# A minibinder against an Oscillatoriales nuclease

Target nuclease: MLHSFLLITLGEKSRTQYNSAIHFLLLLMTLLSQLQDAIAGLYWISATDELWEVLTLNGEPTSEAIAQLSGKTPVKTRDFEAFFKNATTEQDWHSEEDKADVQRYQGLVEMLKENLQAIAIYGVGEAEIDVFVVGRAESGQWIALKTLEVES

Starting binder, 92 residues: LLAELLDDDTDPDDKRELLSLASRKKGDSFDGFLEFMKAARRIADRKSRGDSPEAVERRRAYRRALFHMQIAQERDPGAFRQSALRVLRRRV

The two are predicted to dock like this:
Amino acid sequence: MLHSFLLITLGEKSRTQYNSAIHFLLLLMTLLSQLQDAIAGLYWISATDELWEVLTLNGEPTSEAIAQLSGKTPVKTRDFEAFFKNATTEQDWHSEEDKADVQRYQGLVEMLKENLQAIAIYGVGEAEIDVFVVGRAESGQWIALKTLEVES
Amino acid sequence: LLAELLDDDTDPDDKRELLSLASRKKGDSFDGFLEFMKAARRIADRKSRGDSPEAVERRRAYRRALFHMQIAQERDPGAFRQSALRVLRRRV
Repeated sequence: MLHSFLLITLGEKSRTQYNSAIHFLLLLMTLLSQLQDAIAGLYWISATDELWEVLTLNGEPTSEAIAQLSGKTPVKTRDFEAFFKNATTEQDWHSEEDKADVQRYQGLVEMLKENLQAIAIYGVGEAEIDVFVVGRAESGQWIALKTLEVES
Repeated sequence: LLAELLDDDTDPDDKRELLSLASRKKGDSFDGFLEFMKAARRIADRKSRGDSPEAVERRRAYRRALFHMQIAQERDPGAFRQSALRVLRRRV
């Protein structure tokens, strides 16, 4: 409430801002930990099988910022549902390991949708494509999940 | 890719089974695709048993090949089926 902030003197206002900053930091650290656990040992399968990595971004992910982060060109957007369709769809021919990975990807997608806003997917490069799944956390921090997709 | 799974040492009975399944169609579709993939999975499992580094690498490679076949089928079922038939008809 605006009135509450106006009643806070230097000491109380500093303490309230400090407590709010700690709250958002703890929420962010919790989310980063949850994302790291969700992707641990989880492979993105293309012509190679590549792990995921959690990144924090220095601001809003523009195509230029993503290209600079990757060091590659061109930058293309990818549809979120289409990108994750195969990874989240169980097939009768799947091994038990494959089925477990499908469940992990289903949980990951749910976690992304529940905790991030403005989700977008960027593919950067040709043949060896850096993939960035980006979104903005409640704290305002932009986060990315990064992997490599190799086209054969 | 199917060719990565099928080499000169592949059991001829396995090749014949896959050929039979790829020969099924209804219109432009790959009618036997699910049974084809189940058979391909069994072949891949047999060819990559064990815990040696070589067996682990083969298992990962075959897993990728199976995933690519699923993707290829979804993109263009007729094209994937014809590609599979070309591979299978070389060495039955």

The site on the target has two sides. One is a loop carrying Y43, I45, S46, A47, T48 and D49. The other is a loop carrying Q91, D92, W93 and S95, flanked by helical N86, E97, D98 and D101. The binder meets this acidic, partly hydrophobic surface with its helices 2 and 3. All structures and binding effects here are computed, not measured.

## The acidic patches and the S46 loop

The first mutant combines R41I, R63H, R64Y and E74N. In the starting binder, R41 pairs with target D98, and R63 lies against I45 while pairing with E97, D98 and D101. R64 covers I45 and T48, hydrogen-bonds to the A47 backbone and pairs with D49; E74 only grazes N86 and Q91. The result is a large predicted loss, with no reliable docking. Stripping so much positive charge from an acidic site is the likely cause, though no single change can be blamed.

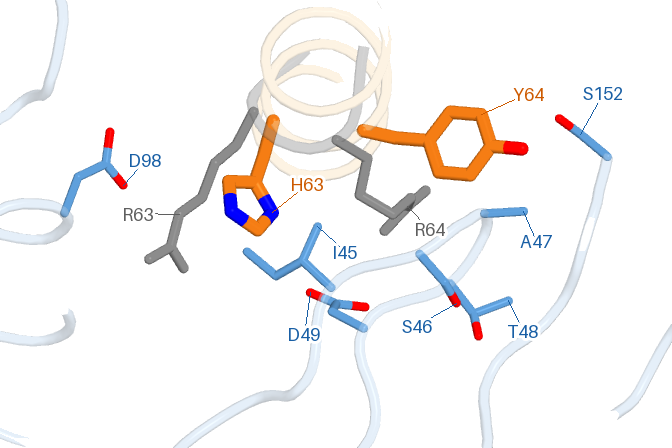
R63H and R64Y overlaid on the earlier pose near target I45, D49 and D98, with old side chains gray, new ones orange and target residues blue. Throughout, dashed lines are the polar contacts of just the one model drawn; the text follows the consensus of the predictions, so the two can differ.

H68N changes a helix 3 histidine that rests on target S46 and A47 and hydrogen-bonds to the backbone of both. Predicted binding is stronger, and this mutant becomes the running best. N68 keeps only the bond to the S46 backbone. A compact amide may fit the loop's edge more easily than a ring, but the contacts alone don't explain the gain.

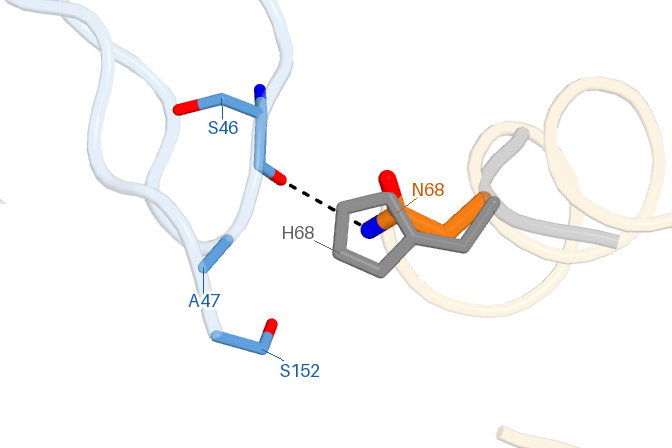
H68N beside target S46, A47 and S152.

Next come M37H, K38E, R41K and F67I. Binder M37 and K38 lie against target W93, R41 pairs with D98, and F67 touches I45, W93 and D98. This mutant underperforms badly in silico, and its placement is uncertain. Plausibly, the hydrophobic cover for W93 suffers while E38 brings negative charge to an acidic surface.

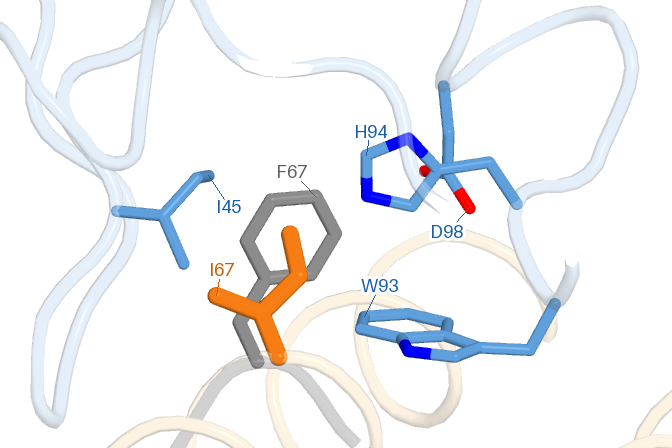
F67I among target I45, W93, H94 and D98.

## Around D98 and D49

R41Q, R60A, R63W and E74Y arrive together. In the running best, R41 pairs with target D98, R60 leans on Y43 and pairs with D49, R63 touches I45 and pairs with D98 and D101, and E74 hydrogen-bonds to N86. Predicted binding is far weaker, and no convincing complex emerges. The mutant gives up charge pairing on both sides of the site, which probably matters, but the changes can't be separated.

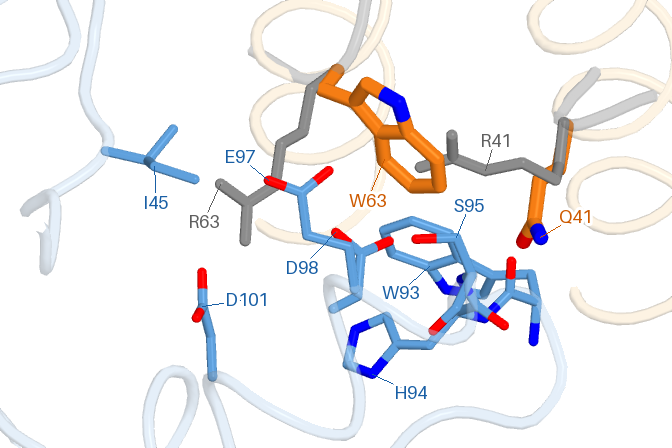
R63W and R41Q overlaid on the earlier pose near target I45, W93, E97, D98 and D101.

Another mutant carries R41F, R60F, R64Q and Q70M. It replaces the arginine facing target D98, those facing D49, and a glutamine that touches Q91 and hydrogen-bonds to W93. A large predicted loss follows, without a dependable binding mode. D49 is left with neither of its positive partners, and added hydrophobic bulk seems a poor substitute.

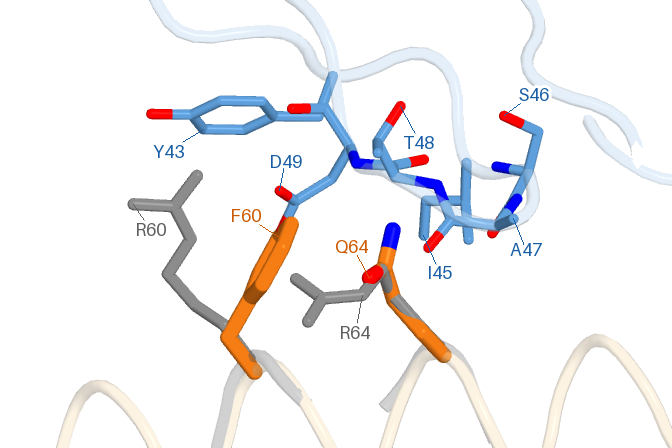
R64Q and R60F overlaid on the earlier pose near target Y43, I45, T48 and D49.

R63N alone replaces the arginine that lies on target I45 and pairs with D98 and D101. It falls far below the running best in silico. N63 manages a hydrogen bond to D98, but the salt bridges and the I45 contact are gone. Asparagine is short and neutral, so this position probably needs reach, charge or both.

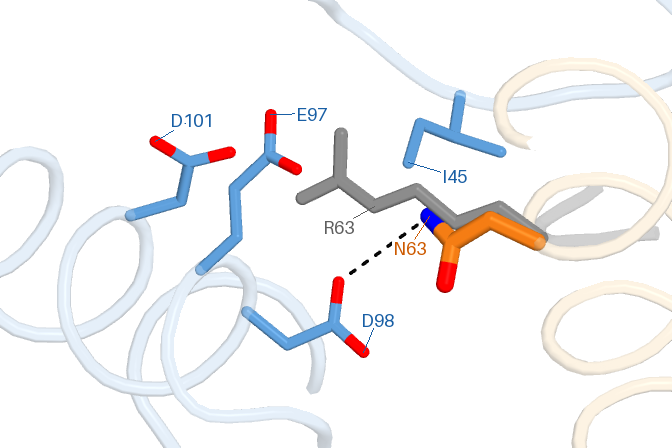
R63N with target I45, E97, D98 and D101.

R41M, R63K, F67Y and Q70Y alter the arginines at target D98, the phenylalanine between I45 and W93, and the glutamine on Q91 and W93. The predicted loss is large, and the binder finds no clear position. Keeping a positive charge at 63 isn't enough in this company. Lysine may not replace arginine's broad guanidinium group, or the tyrosines may crowd W93.

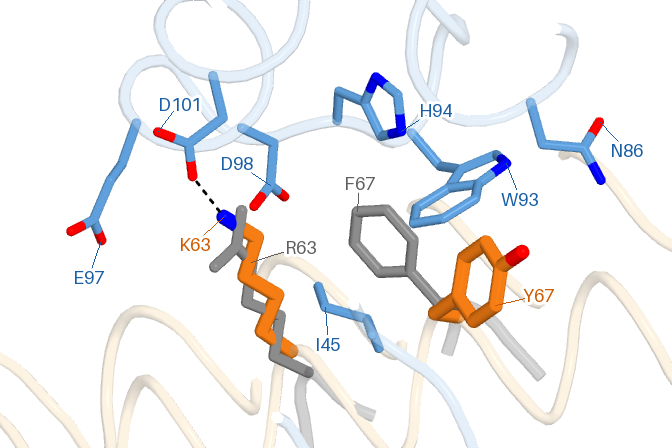
R63K and F67Y with target I45, W93, E97, D98 and D101.

R41Y, by itself, changes the helix 2 arginine paired with target D98. Predicted binding is weaker. Y41 lies against W93 and hydrogen-bonds to D98, while binder K38 picks up D92 and R59 picks up E97 and D98. However, L34 leaves D92, M37 leaves W93, and R60 loses its salt bridge to D49. The bulky ring seems to shift the interface, at a cost the new pairings don't repay.

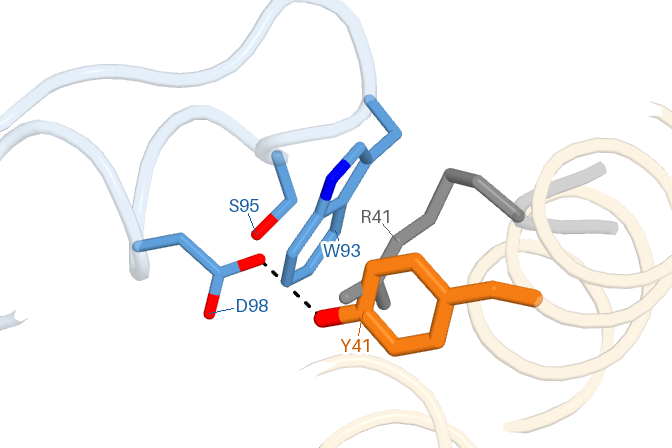
R41Y near target W93, S95 and D98.

With R60M, the residue changed is the one resting on target Y43 and pairing with D49. This mutant underperforms in silico. M60 touches both residues but cannot form a salt bridge. Elsewhere, R64 settles against S46 and A47, and Q70 loses its hydrogen bond to W93. Since the packing survives, the missing charge is the likeliest explanation.

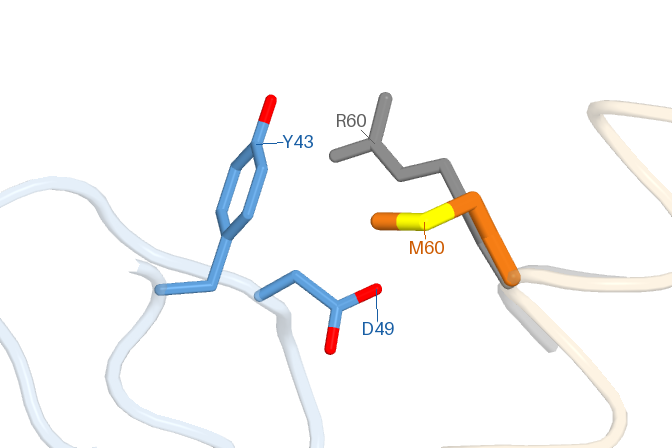
R60M beside target Y43 and D49.

## The W93 loop and N86

L1M, L34T, R41Q and I71V are made together. Binder L1 has no lasting target contact, L34 rests on D92, R41 pairs with D98, and I71 just brushes N86. The combination brings a predicted gain and becomes the running best, with N68 retained. M1, T34 and V71 behave much like their predecessors, while Q41 trades the salt bridge for packing on W93 and S95. Binder F33 now reaches W93 and R63 packs on E97; L66 and F67 ease off W93, and R64 loses its bond to the A47 backbone.

Helix 2 may simply sit better on the W93 loop, though no one change can take the credit. The salt bridge at 41 is evidently dispensable here, which suggests that the earlier mutant containing R41Q suffered mainly from its other changes.

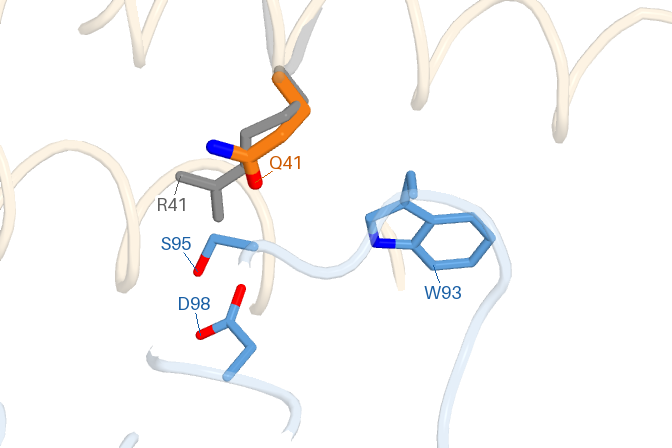
R41Q with target W93, S95 and D98.

V71D puts an acid in place of a valine that scarcely reaches target N86. Predicted binding is essentially unchanged, so valine stays. D71 makes no persistent contact, as one would expect of a peripheral position.

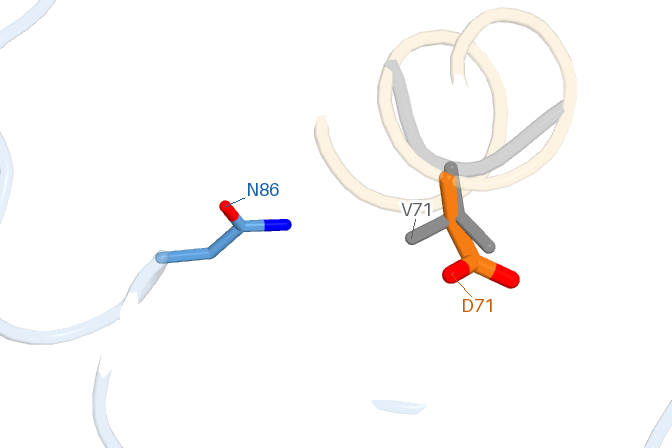
V71D near target N86.

M37W enlarges a helix 2 residue lying against target W93. The mutant suffers a large predicted loss and cannot be docked with confidence. A flexible methionine can mould itself to the target's indole, whereas a rigid tryptophan probably lacks room.

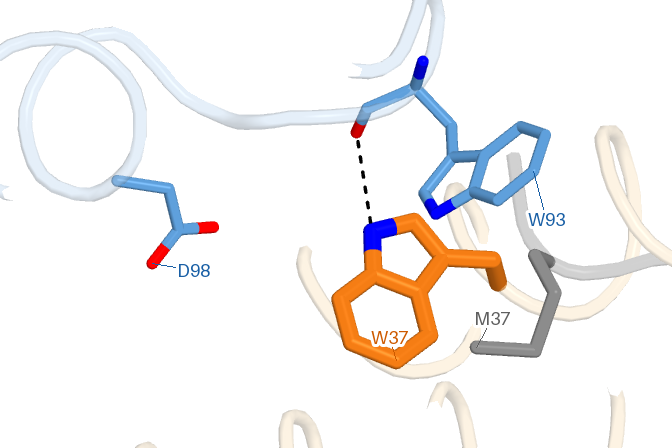
M37W near target W93 and D98.

## Along helix 3

R64Y now appears alone, replacing the arginine that covers target I45 and T48 and pairs with D49. Predicted binding is much weaker. Y64 instead lies against S46 and A47 and hydrogen-bonds to S152, while binder R60 comes off Y43. These new contacts apparently can't replace a side chain that both packs along the loop and balances D49.

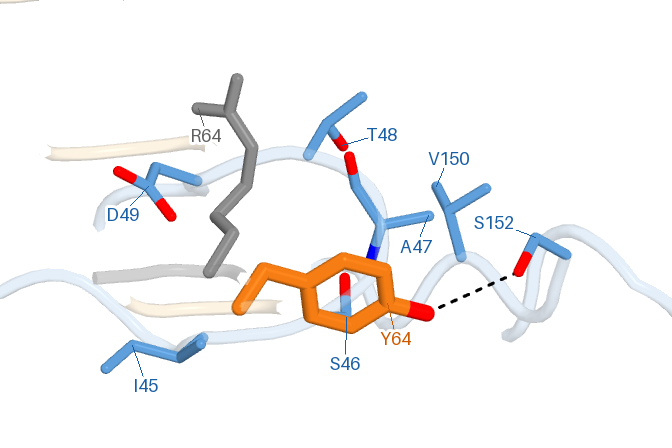
R64Y with target I45 through D49, V150 and S152.

L66M changes a leucine that now only skims target W93. In silico it is about level with the running best and isn't carried forward. M66 does pack on W93, so an added contact need not bring a predicted gain.

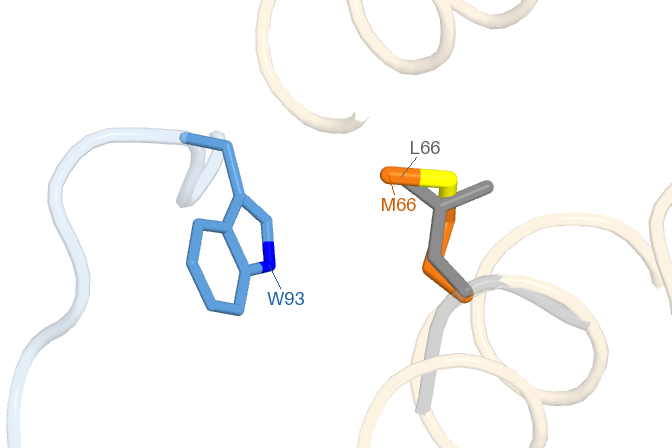
L66M beside target W93.

R60I, R64M, Q70D and E74M replace the binder's arginines at target D49, its glutamine on W93 and its glutamate bonded to N86. The outcome is a large predicted loss, with no trustworthy placement. This agrees with the single changes at 60 and 64, and D70 may add repulsion from the acidic surface.

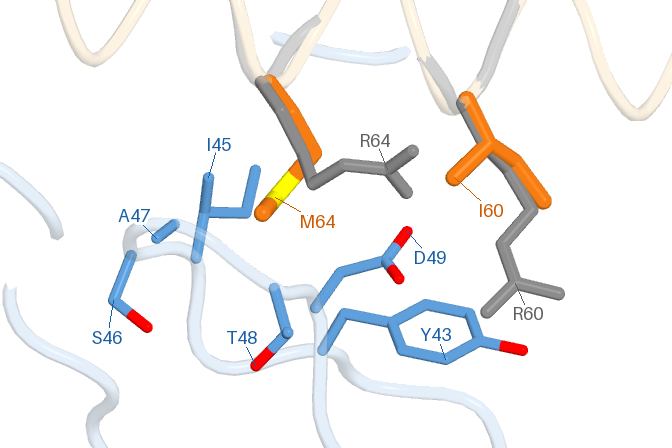
R64M and R60I overlaid on the earlier pose near target Y43, I45, T48 and D49.

## What the target wants

The best design overall carries L1M, L34T, R41Q, H68N and I71V. It far outperforms the start in silico, and its interface is confidently predicted.

Final binder: MLAELLDDDTDPDDKRELLSLASRKKGDSFDGFTEFMKAAQRIADRKSRGDSPEAVERRRAYRRALFNMQVAQERDPGAFRQSALRVLRRRV

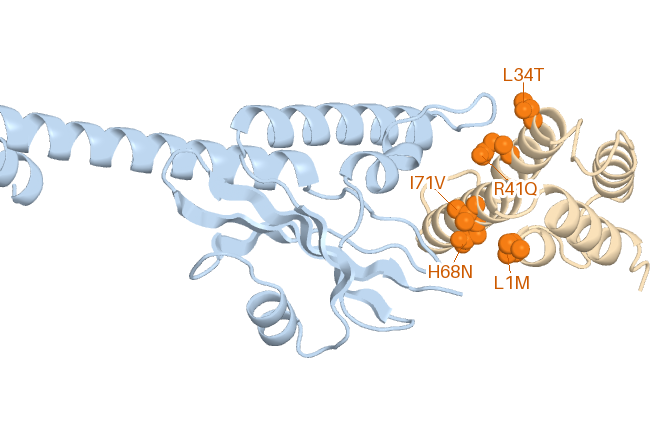
The final complex, with the target pale blue, the binder pale orange and side chains that differ from the start as orange spheres.

The predictions favor arginines on binder helix 3: R63 against target E97, D98 and D101, and R60 and R64 against D49, their long chains also packing on Y43, I45 and T48. Single neutral replacements bring predicted losses at each, especially at 63 and 64.

Around target W93, the predictions favor flexible M37 and an amide at 41, accompanied by F33, K38 and Q70, with T34 on D92. Binder position 68 does better with asparagine than histidine at the S46 backbone. F67 on I45 and E74 at N86 complete the interface, although neither is tested alone, and positions 66 and 71 tolerate the changes tried.

The things to avoid are giving up the interface arginines of helix 3 and putting large aromatic rings at 37, 41 or 64, even where a ring offers new contacts.